# Substitutions in a minibinder against S-adenosyl-L-homocysteine hydrolase

The starting design is a 63-residue, three-helix minibinder that rests against a largely helical surface of its target, S-adenosyl-L-homocysteine hydrolase from Erythrobacteraceae. All structures and outcomes here are computed predictions, and none has been measured.

Target sequence, possibly a single domain of the protein: MKYLKNFALAASAAALLCVPTTASAGTGDEQIRKLDIMLMVTSLRCRMGSDDFQHHYRKFSANHLSTLNGAARRMEQGMVKRHGSKGAKRKLDQISVGMANQYGQGHPWLGCAELKEITSDLAGSKDPAVLAQAADELLGPRPRSGGRYARR

Starting binder sequence: EDPTVKFFKKMDSSFRKVYFKLLKEILKEAEELLEQGDTTYSKEDIEELKEILKEMEEFMKKQ

The two are predicted to dock like this:
């Protein structure tokens, strides 16, 4: 009888380990592209203060280059299939402009110091899954349960 | 050469256009804030942004 509650807790813990890390084409690649644009834009916003992190963003870009370029290329190819070559170019430009407008005034719930720490951590990571995780945590409203990057 | 300009030259062309446009908007906002007495951006910061934008524009004309 004294171990019955431990089994219930173990079942709950297993459910938490099933966080979806979808490698699905299209949506995953768009999220990675949006993460890249968000970090670029906010790094420009934060350049004029004590929390300038442009050098971390440049390191992030260099260290994840193949993943970032791959996501951008696959996203473009998917847009071409749906909208043709001219339509894809327009859609991709609309997404890039939209992200620049959305984050041009800064991140809605992260300050420059927090973005500096996050970007430094992402730049130093060798784990390819970190980009998808950061995108999931950072590109929408603040996660209720927190996460690896959304936590301070 | 400014590291920002070096990085800009390595960007893909779609990112360069967005990056340049955003920096021009930031410059305009920085100039407005300074006129209002806001000290977030100094005059020196504004002159640096102007020089960076000039170098980026010259690079894009050669592309």
């Amino acid at each position: 009888m004294k171990y019955l509650k431990n089994f219930a807790l173990a079942a709950s813990a297993a459910a938490l380990l099933c966080v979806p890390t979808t490698a699905s084409a299209g949506t995953g690649d768009e999220q990675i592209r949006k993460l890249d644009i968000m970090l670029m834009v906010t790094s420009l916003r934060c350049r004029m203060g004590s929390d300038d992190f442009q050098h971390h963003y440049r390191k992030f870009s260099a260290n994840h280059l193949s993943t970032l370029n791959g996501a951008a290329r696959r996203m473009e190819q998917g847009m071409v299939k749906r909208h043709g070559s001219k339509g894809a170019k327009r859609k991709l430009d609309q997404i890039s402009v939209g992200m620049a407008n959305q984050y041009g005034q800064g991140h809605p719930w992260l300050g420059c110091a927090e973005l500096k720490e996050i970007t430094s951590d992402l730049a130093g990571s060798k784990d390819p899954a970190v980009l998808a995780q950061a995108a999931d945590e950072l590109l929408g409203p603040r996660p209720r349960s927190g996460g690896r990057y959304a936590r301070r | 050469e400014d590291p920002t300009v070096k990085f800009f030259k390595k960007m893909d062309s779609s990112f360069r256009k967005v990056y340049f446009k955003l920096l021009k908007e930031i410059l305009k906002e920085a100039e407005e804030l300074l006129e209002q007495g806001d000290t977030t951006y100094s005059k020196e910061d504004i002159e640096e942004l102007k020089e960076i934008l000039k170098e980026m524009e010259e690079f894009m004309k050669k592309q």

Helix 2 of the binder supplies much of the interface. Its Phe15 lies against target Arg33, Asp36, Ile37 and Met40, while its Tyr19, Leu22, Leu23 and Ile26 gather around target Leu44. On helix 1, Phe7 meets target Tyr57, Arg58 and Ser61. Helix 3 and the preceding loop cover target Met48, and binder Asp12, Glu29 and Glu48 form salt bridges with target arginines.

Each mutant carries substitutions in the binder and is compared with the parent sequence, the best design up to that point.

## 1. Phe7 to Val and Ile52 to Gln

Changing Phe7 to Val and Ile52 to Gln is computed to be unfavorable. In the parent sequence, Phe7 rests against target Tyr57, Arg58 and Ser61, whereas Ile52 on helix 3 only grazes target Arg47. The mutant cannot be placed reliably on the target. Valine may be too short to fill the space left by the ring, although the substitutions are not tested separately.

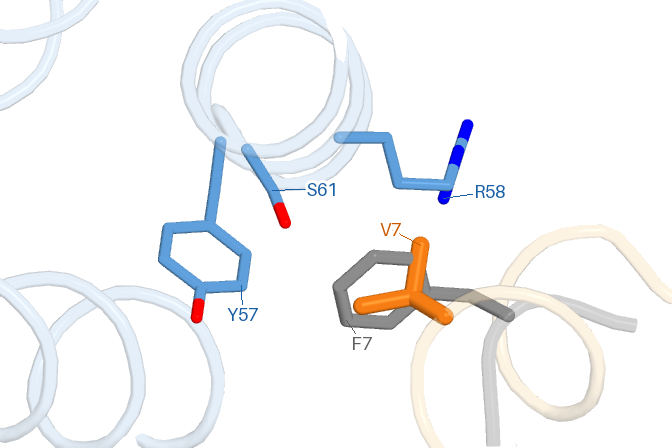
Phe7 to Val, with the old side chain in gray, the new one in orange, and target Tyr57, Arg58 and Ser61 in blue. Dashes in these pictures mark polar contacts in a single prediction; the text follows the consensus of the predictions, so the two can differ.

## 2. Lys21 to Arg and Leu22 to Tyr

The predicted effect of Lys21 to Arg with Leu22 to Tyr, both on helix 2, is strongly positive. Leu22 contacts target Val41 and Leu44. Tyrosine keeps Val41, reaches target Ala100 and Gly104, and hydrogen bonds to Asn101 and the Ala100 backbone. The binder shifts, bringing its Ser14 against target Leu92 and Asp93.

Arg21 merely brushes target Val97, where lysine had no stable contact, so the likelier source of the gain is an aromatic ring large enough to span the Val41 and Ala100 patches. Both substitutions are carried forward.

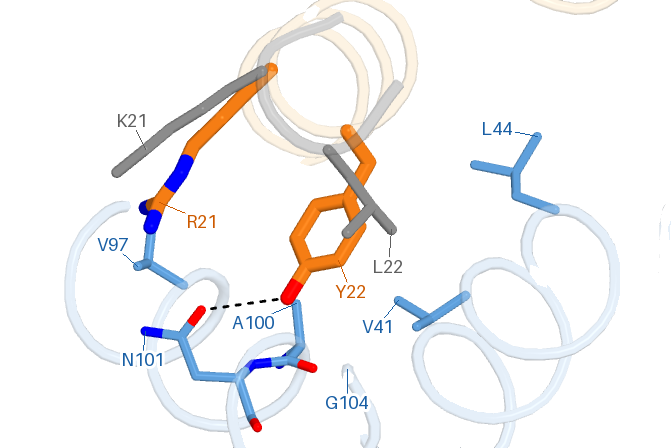
Leu22 to Tyr and Lys21 to Arg, with target Val41, Leu44, Val97, Ala100, Asn101 and Gly104.

## 3. Tyr22 to Asn and Tyr41 to Phe

Tyr22 to Asn together with Tyr41 to Phe is computed to be strongly unfavorable. Asn22 only skims target Val41, Leu44 and Ala100 and makes none of the tyrosine's hydrogen bonds. In the binder loop, Phe41 stays on target Met48 but lacks the hydroxyl that bonded to Arg47. The binder moves, loosening the contacts of its Ser14 and Ile26. A small polar residue at position 22 probably leaves too much nonpolar surface uncovered.

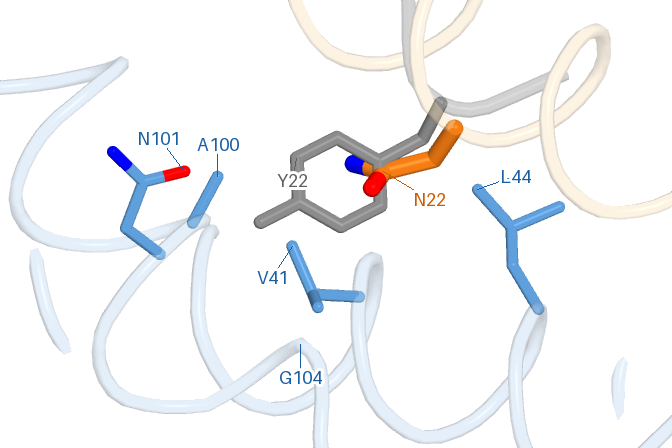
Tyr22 to Asn, among target Val41, Leu44, Ala100 and Asn101.

## 4. Tyr22 to Gln and Asp45 to Gln

Combining Tyr22 to Gln with Asp45 to Gln has a large negative predicted effect. Gln22 still reaches target Val41 and Ala100, but loses Gly104 and the hydrogen bonds. Gln45 on helix 3 gains a contact with target Met48, while binder Ile26 and Tyr41 disengage from target Arg47. Even this longer amide seems a poor replacement for the broad face of a ring.

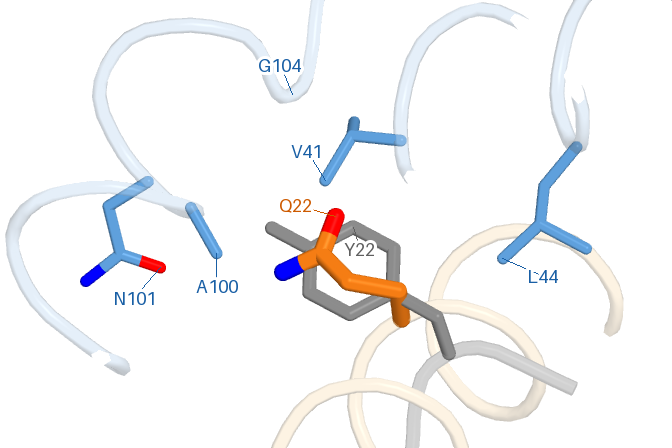
Tyr22 to Gln, beside target Val41, Ala100, Asn101 and Gly104.

## 5. Thr4 to Trp and Phe7 to Val

For Thr4 to Trp with Phe7 to Val, both on helix 1, the predicted effect is negative. Thr4 scarcely reaches target Arg58, whereas tryptophan lies against target Leu44 and Gln54 and hydrogen bonds to the latter. Val7 retains Arg58 but gives up target Tyr57 and Ser61. The binder shifts, gaining polar contacts elsewhere while its Tyr22 leaves target Ala100. The additions apparently fail to offset the poorer fit at positions 7 and 22.

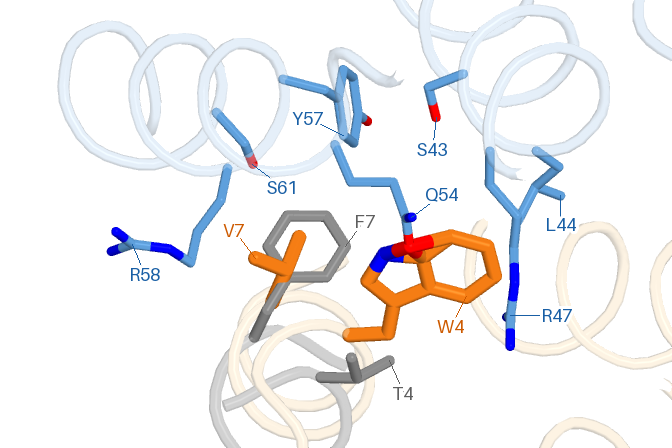
Phe7 to Val and Thr4 to Trp, with target Leu44, Gln54, Tyr57, Arg58 and Ser61.

## 6. Phe7 to Arg and Tyr41 to Leu

The mutant carrying Phe7 to Arg and Tyr41 to Leu is computed to be highly unfavorable, and its position on the target is uncertain. Arginine would put a positive charge where the ring lay against target Arg58, which may cause repulsion. Leucine replaces a tyrosine that engaged target Arg47 and Met48, so it could also contribute.

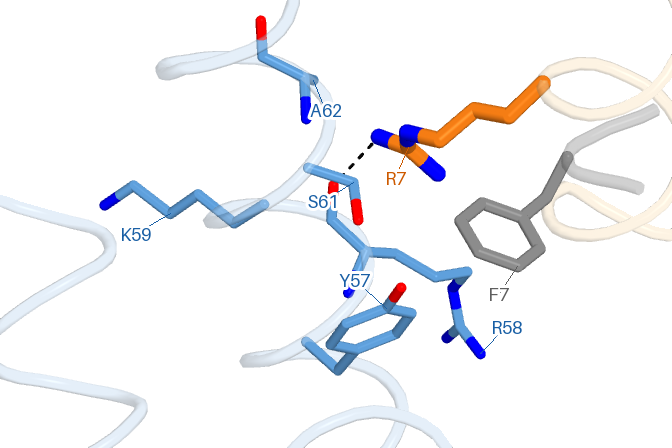
Phe7 to Arg, near target Tyr57, Arg58, Lys59 and Ser61.

## 7. Tyr22 to Arg and Ile26 to Val

A negative effect is predicted for Tyr22 to Arg with Ile26 to Val. Arg22 keeps target Val41 and bonds to the Gly104 backbone, but loses Ala100 and Asn101 and approaches the like charge of target Arg45. One helical turn away, Val26 no longer holds the isoleucine's contacts with target Leu44 and Arg47. Both repulsion and reduced nonpolar coverage are plausible causes.

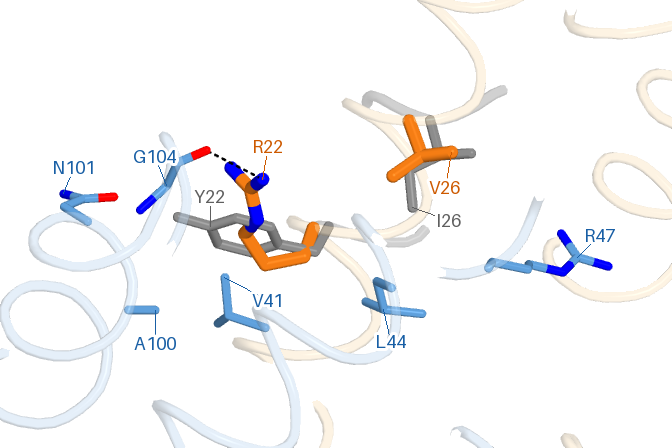
Tyr22 to Arg and Ile26 to Val, with target Val41, Leu44, Arg47, Ala100 and Gly104.

## 8. Phe7 to Met and Glu51 to Gln

Phe7 to Met with Glu51 to Gln is computed to be favorable. Methionine meets the same target residues as phenylalanine, namely Tyr57, Arg58 and Ser61, and position 51 on helix 3 has no lasting target contact before or after. The contacts therefore do not explain the gain, though a flexible nonpolar chain might fit the site more closely. Both substitutions enter the parent sequence.

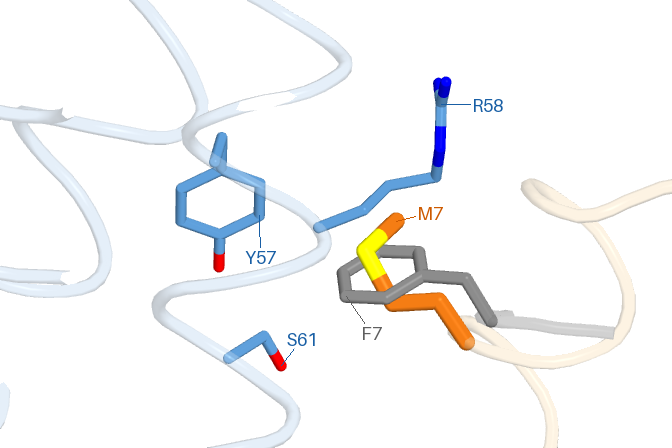
Phe7 to Met, against target Tyr57, Arg58 and Ser61.

## 9. Arg21 to Asn and Ile26 to Arg

The predicted effect of Arg21 to Asn with Ile26 to Arg is strongly negative, and no dependable arrangement of the complex emerges. In the parent sequence, Arg21 is at the fringe of target Val97, while Ile26 sits against target Leu44 and Arg47. Introducing a positive charge beside that leucine and arginine is the more likely problem.

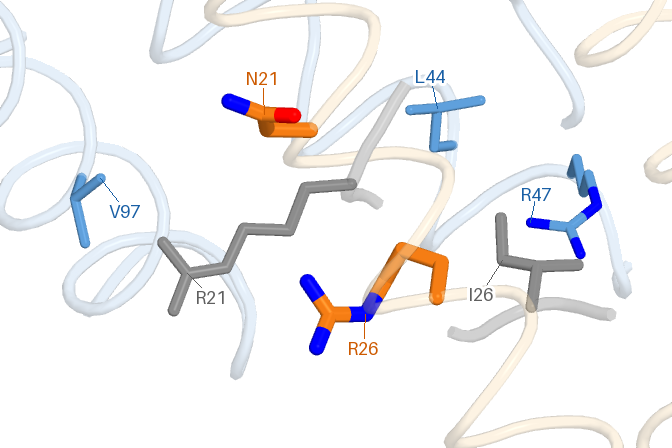
Ile26 to Arg and Arg21 to Asn, with target Leu44, Arg47 and Val97.

## 10. Pro3 to Tyr and Lys10 to Thr

On helix 1, Pro3 to Tyr with Lys10 to Thr is computed to be very unfavorable. Pro3 normally leans on target Arg58, and Lys10 lies along target Leu65 while its backbone bonds to Asn69. The mutant has no reliable placement, so any explanation is tentative. Tyrosine may crowd the proline's site, and the short, branched threonine may lose Leu65 or weaken the helix.

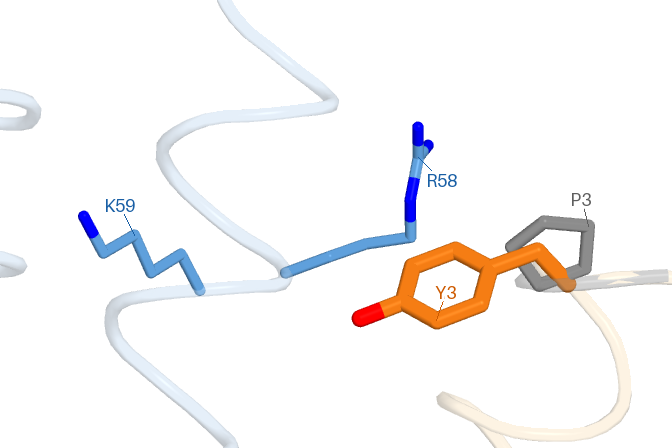
Pro3 to Tyr, overlaid on the parent sequence's pose, near target Arg58 and Lys59.

## 11. Ile26 to Trp

Ile26 to Trp is computed to be roughly neutral. Tryptophan contacts target Leu44 and Arg47, just as isoleucine does. The site seems to have room for a larger hydrophobic side chain without offering it a new partner. The parent sequence keeps Ile26.

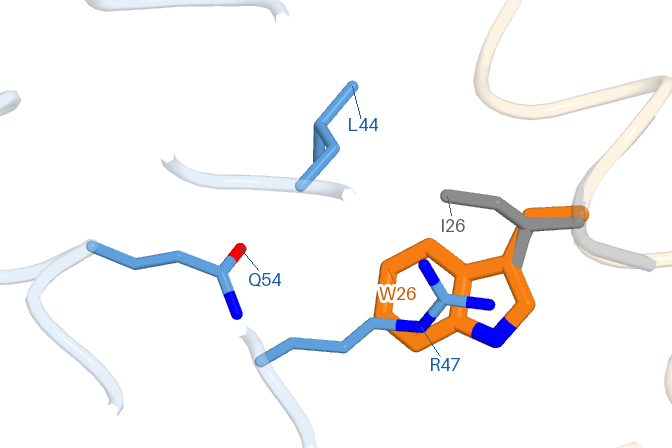
Ile26 to Trp, with target Leu44, Arg47 and Gln54.

## 12. Tyr19 to Leu and Tyr22 to Ser

A large negative effect is predicted when Tyr19 to Leu accompanies Tyr22 to Ser. In the parent sequence, Tyr19 covers target Met40 and Leu44, and Tyr22 links target Val41 with Ala100 and Asn101. Without these rings, the binder cannot be positioned with confidence. Serine fits the pattern of poor results for polar, nonaromatic residues at position 22, but the share due to Leu19 is unknown.

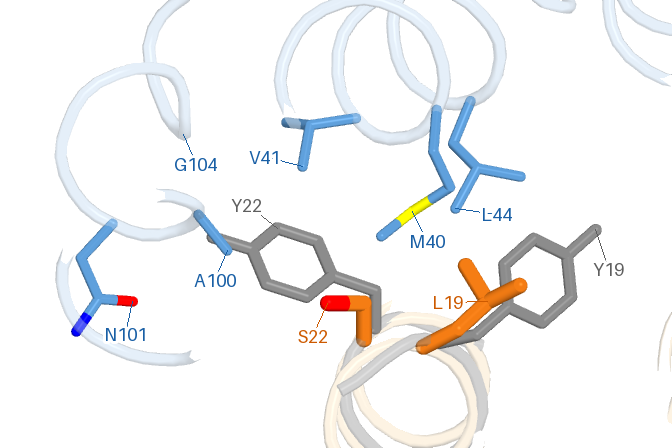
Tyr22 to Ser and Tyr19 to Leu, overlaid on the parent sequence's pose, with target Met40, Val41, Leu44 and Ala100.

## 13. Tyr19 to Phe and Arg21 to Glu

Tyr19 to Phe with Arg21 to Glu is computed to be strongly unfavorable, leaving the binding geometry unresolved. The earlier contacts do not account for this: phenylalanine should still be able to cover target Met40 and Leu44, and Arg21 hardly reaches target Val97. Either the missing hydroxyl or the charge reversal may matter.

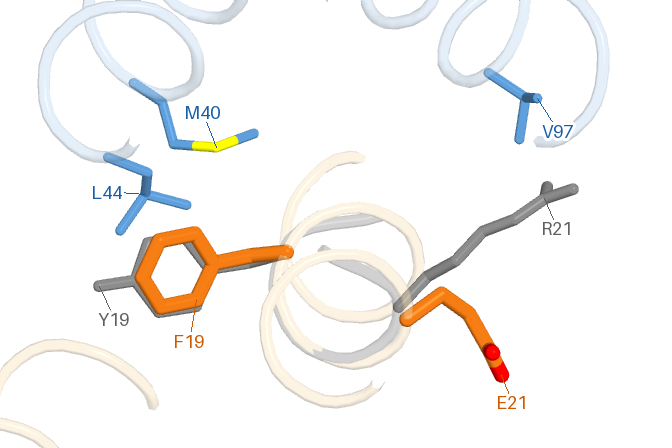
Tyr19 to Phe and Arg21 to Glu, overlaid on the parent sequence's pose, with target Met40, Leu44 and Val97.

## 14. Ser13 to Asp and Phe15 to Met

Little change is predicted for Ser13 to Asp with Phe15 to Met, at the start of helix 2. Asp13 loses the serine's hydrogen bond to target Lys89 and sits near the like charge of Asp93. Met15 keeps target Arg33, Asp36 and Ile37 but loses Met40, while binder Tyr22 regains target Gly104. These differences may be minor or may cancel, and neither substitution is retained.

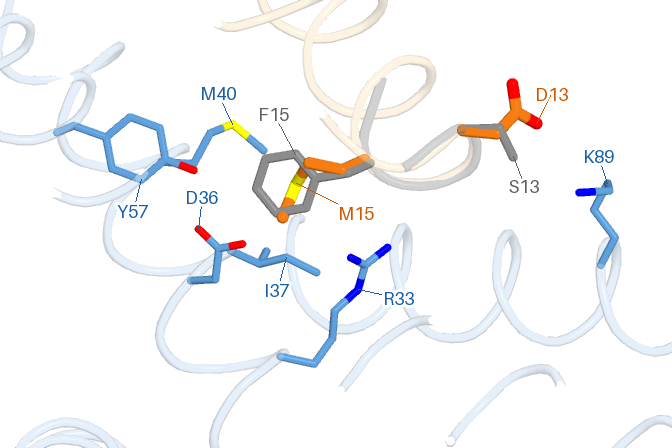
Phe15 to Met and Ser13 to Asp, with target Arg33, Asp36, Ile37, Met40 and Lys89.

## 15. Met11 to Arg

The predicted effect of Met11 to Arg, in the loop between helices 1 and 2, is positive. Methionine makes only glancing contact with target Tyr57 and Asn69. Arginine forms a salt bridge with target Asp36, hydrogen bonds to Tyr57, Ser61 and Asn69, and lies against Leu68. Nearby, the backbone of binder Asp12 bonds to target Asn69, and binder Phe15 trades target Arg33 and Asp36 for Tyr57.

This oxygen-rich pocket appears to suit a long, positively charged hydrogen bond donor well enough to outweigh the closeness of target Arg33. Arg11 is carried forward.

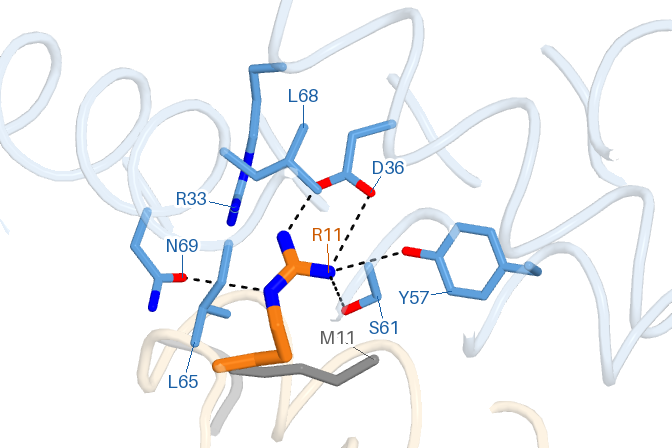
Met11 to Arg, among target Arg33, Asp36, Tyr57, Ser61, Leu68 and Asn69.

## 16. Met7 to Tyr and Ser14 to Gln

Met7 to Tyr with Ser14 to Gln is computed to be unfavorable. Tyr7 keeps target Arg58 but loses Tyr57 and Ser61. Since phenylalanine reaches these residues, the added hydroxyl may be hard to accommodate. Gln14 remains against target Leu92 and Asp93 without the serine's hydrogen bond, and binder Lys17 loses its salt bridge to Asp93. Either site could be responsible.

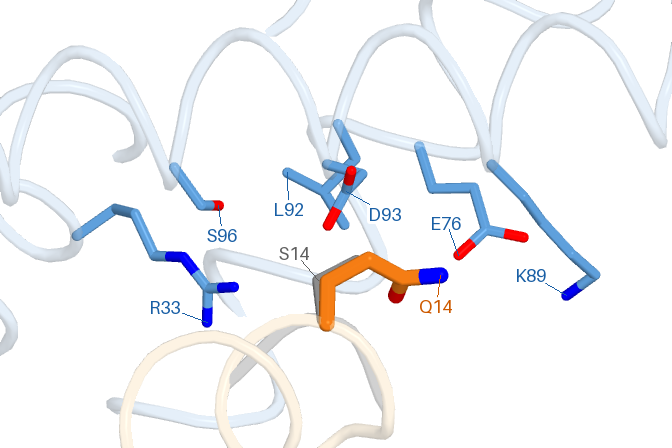
Ser14 to Gln, near target Lys89, Leu92, Asp93 and Ser96.

## 17. Tyr22 to Phe and Tyr41 to Met

For Tyr22 to Phe with Tyr41 to Met, the predicted effect is about neutral. Phe22 stays on target Val41 and Leu44 and adds Gly104, but forfeits the hydrogen bonds to Ala100 and Asn101. Met41 preserves contact with target Met48 without bonding to Arg47. Elsewhere, binder Tyr19 gains a hydrogen bond to target Gln54, and binder Ile26 exchanges target Arg47 for Arg45 and Met48.

The ring at position 22 thus seems more important than its hydroxyl, although the new contacts may be compensating. The parent sequence is unchanged.

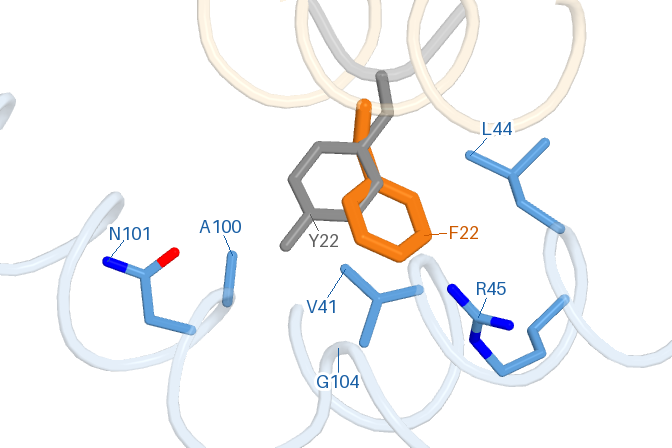
Tyr22 to Phe, with target Val41, Leu44, Ala100, Asn101 and Gly104.

## 18. Arg21 to Gln

Arg21 to Gln is computed to make essentially no difference and is not adopted. The faint contact with target Val97 disappears, suggesting that position 21 needs neither that contact nor a positive charge. This supports the inference that Tyr22 accounts for the gain in mutant 2.

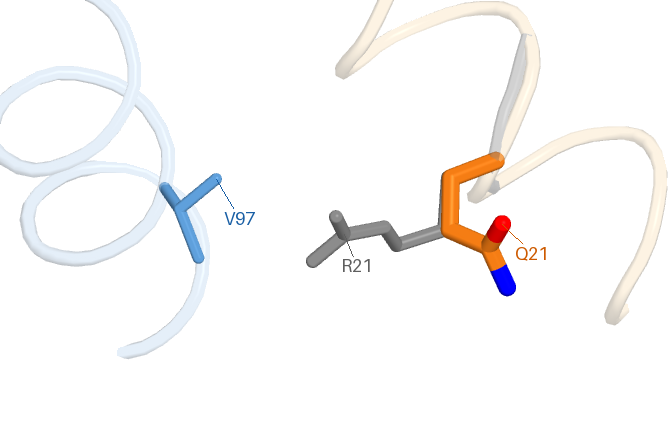
Arg21 to Gln, beside target Val97.

## The final design and what the target favors

The best design overall is mutant 15, which is computed to be far more favorable than the start and has a confidently modelled interface. It carries Phe7 to Met, Met11 to Arg, Lys21 to Arg, Leu22 to Tyr and Glu51 to Gln.

Final binder sequence: EDPTVKMFKKRDSSFRKVYFRYLKEILKEAEELLEQGDTTYSKEDIEELKQILKEMEEFMKKQ

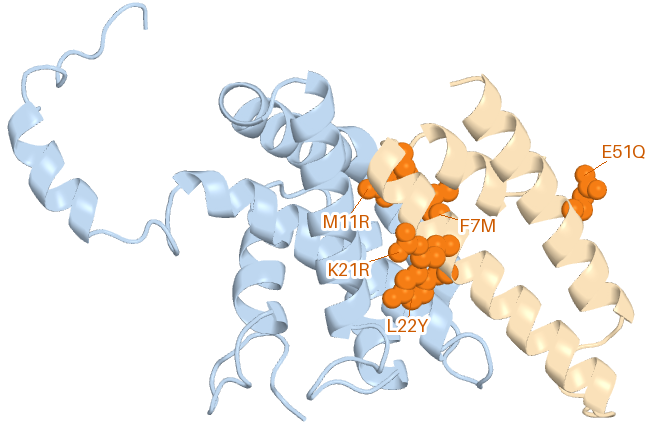
The final complex, with the target in pale blue, the binder in pale orange and side chains that differ from the start as orange spheres.

The predictions favor an aromatic ring, tyrosine or phenylalanine, at binder position 22 over target Val41 and Leu44. At position 11 they favor arginine, reaching into the polar pocket around target Asp36, Tyr57, Ser61 and Asn69, the only gain traced to a single substitution. At position 7 they favor a sizeable nonpolar residue, methionine or phenylalanine, spanning target Tyr57, Arg58 and Ser61.

Around these anchors, the favored binders cover target Met40 and Leu44 with Phe15, Val18, Tyr19 and a hydrophobic residue at position 26, either isoleucine or tryptophan. They also retain Pro3 and Lys10, and pair Ser14 and Lys17 with target Asp93.

The predictions argue against polar, nonaromatic residues at position 22, valine or tyrosine at position 7, and arginine at positions 7 and 26, which face target arginines. They also disfavor combining Phe19 with Glu21. All of these cautions come from paired substitutions, so the cost of each individual residue remains an inference.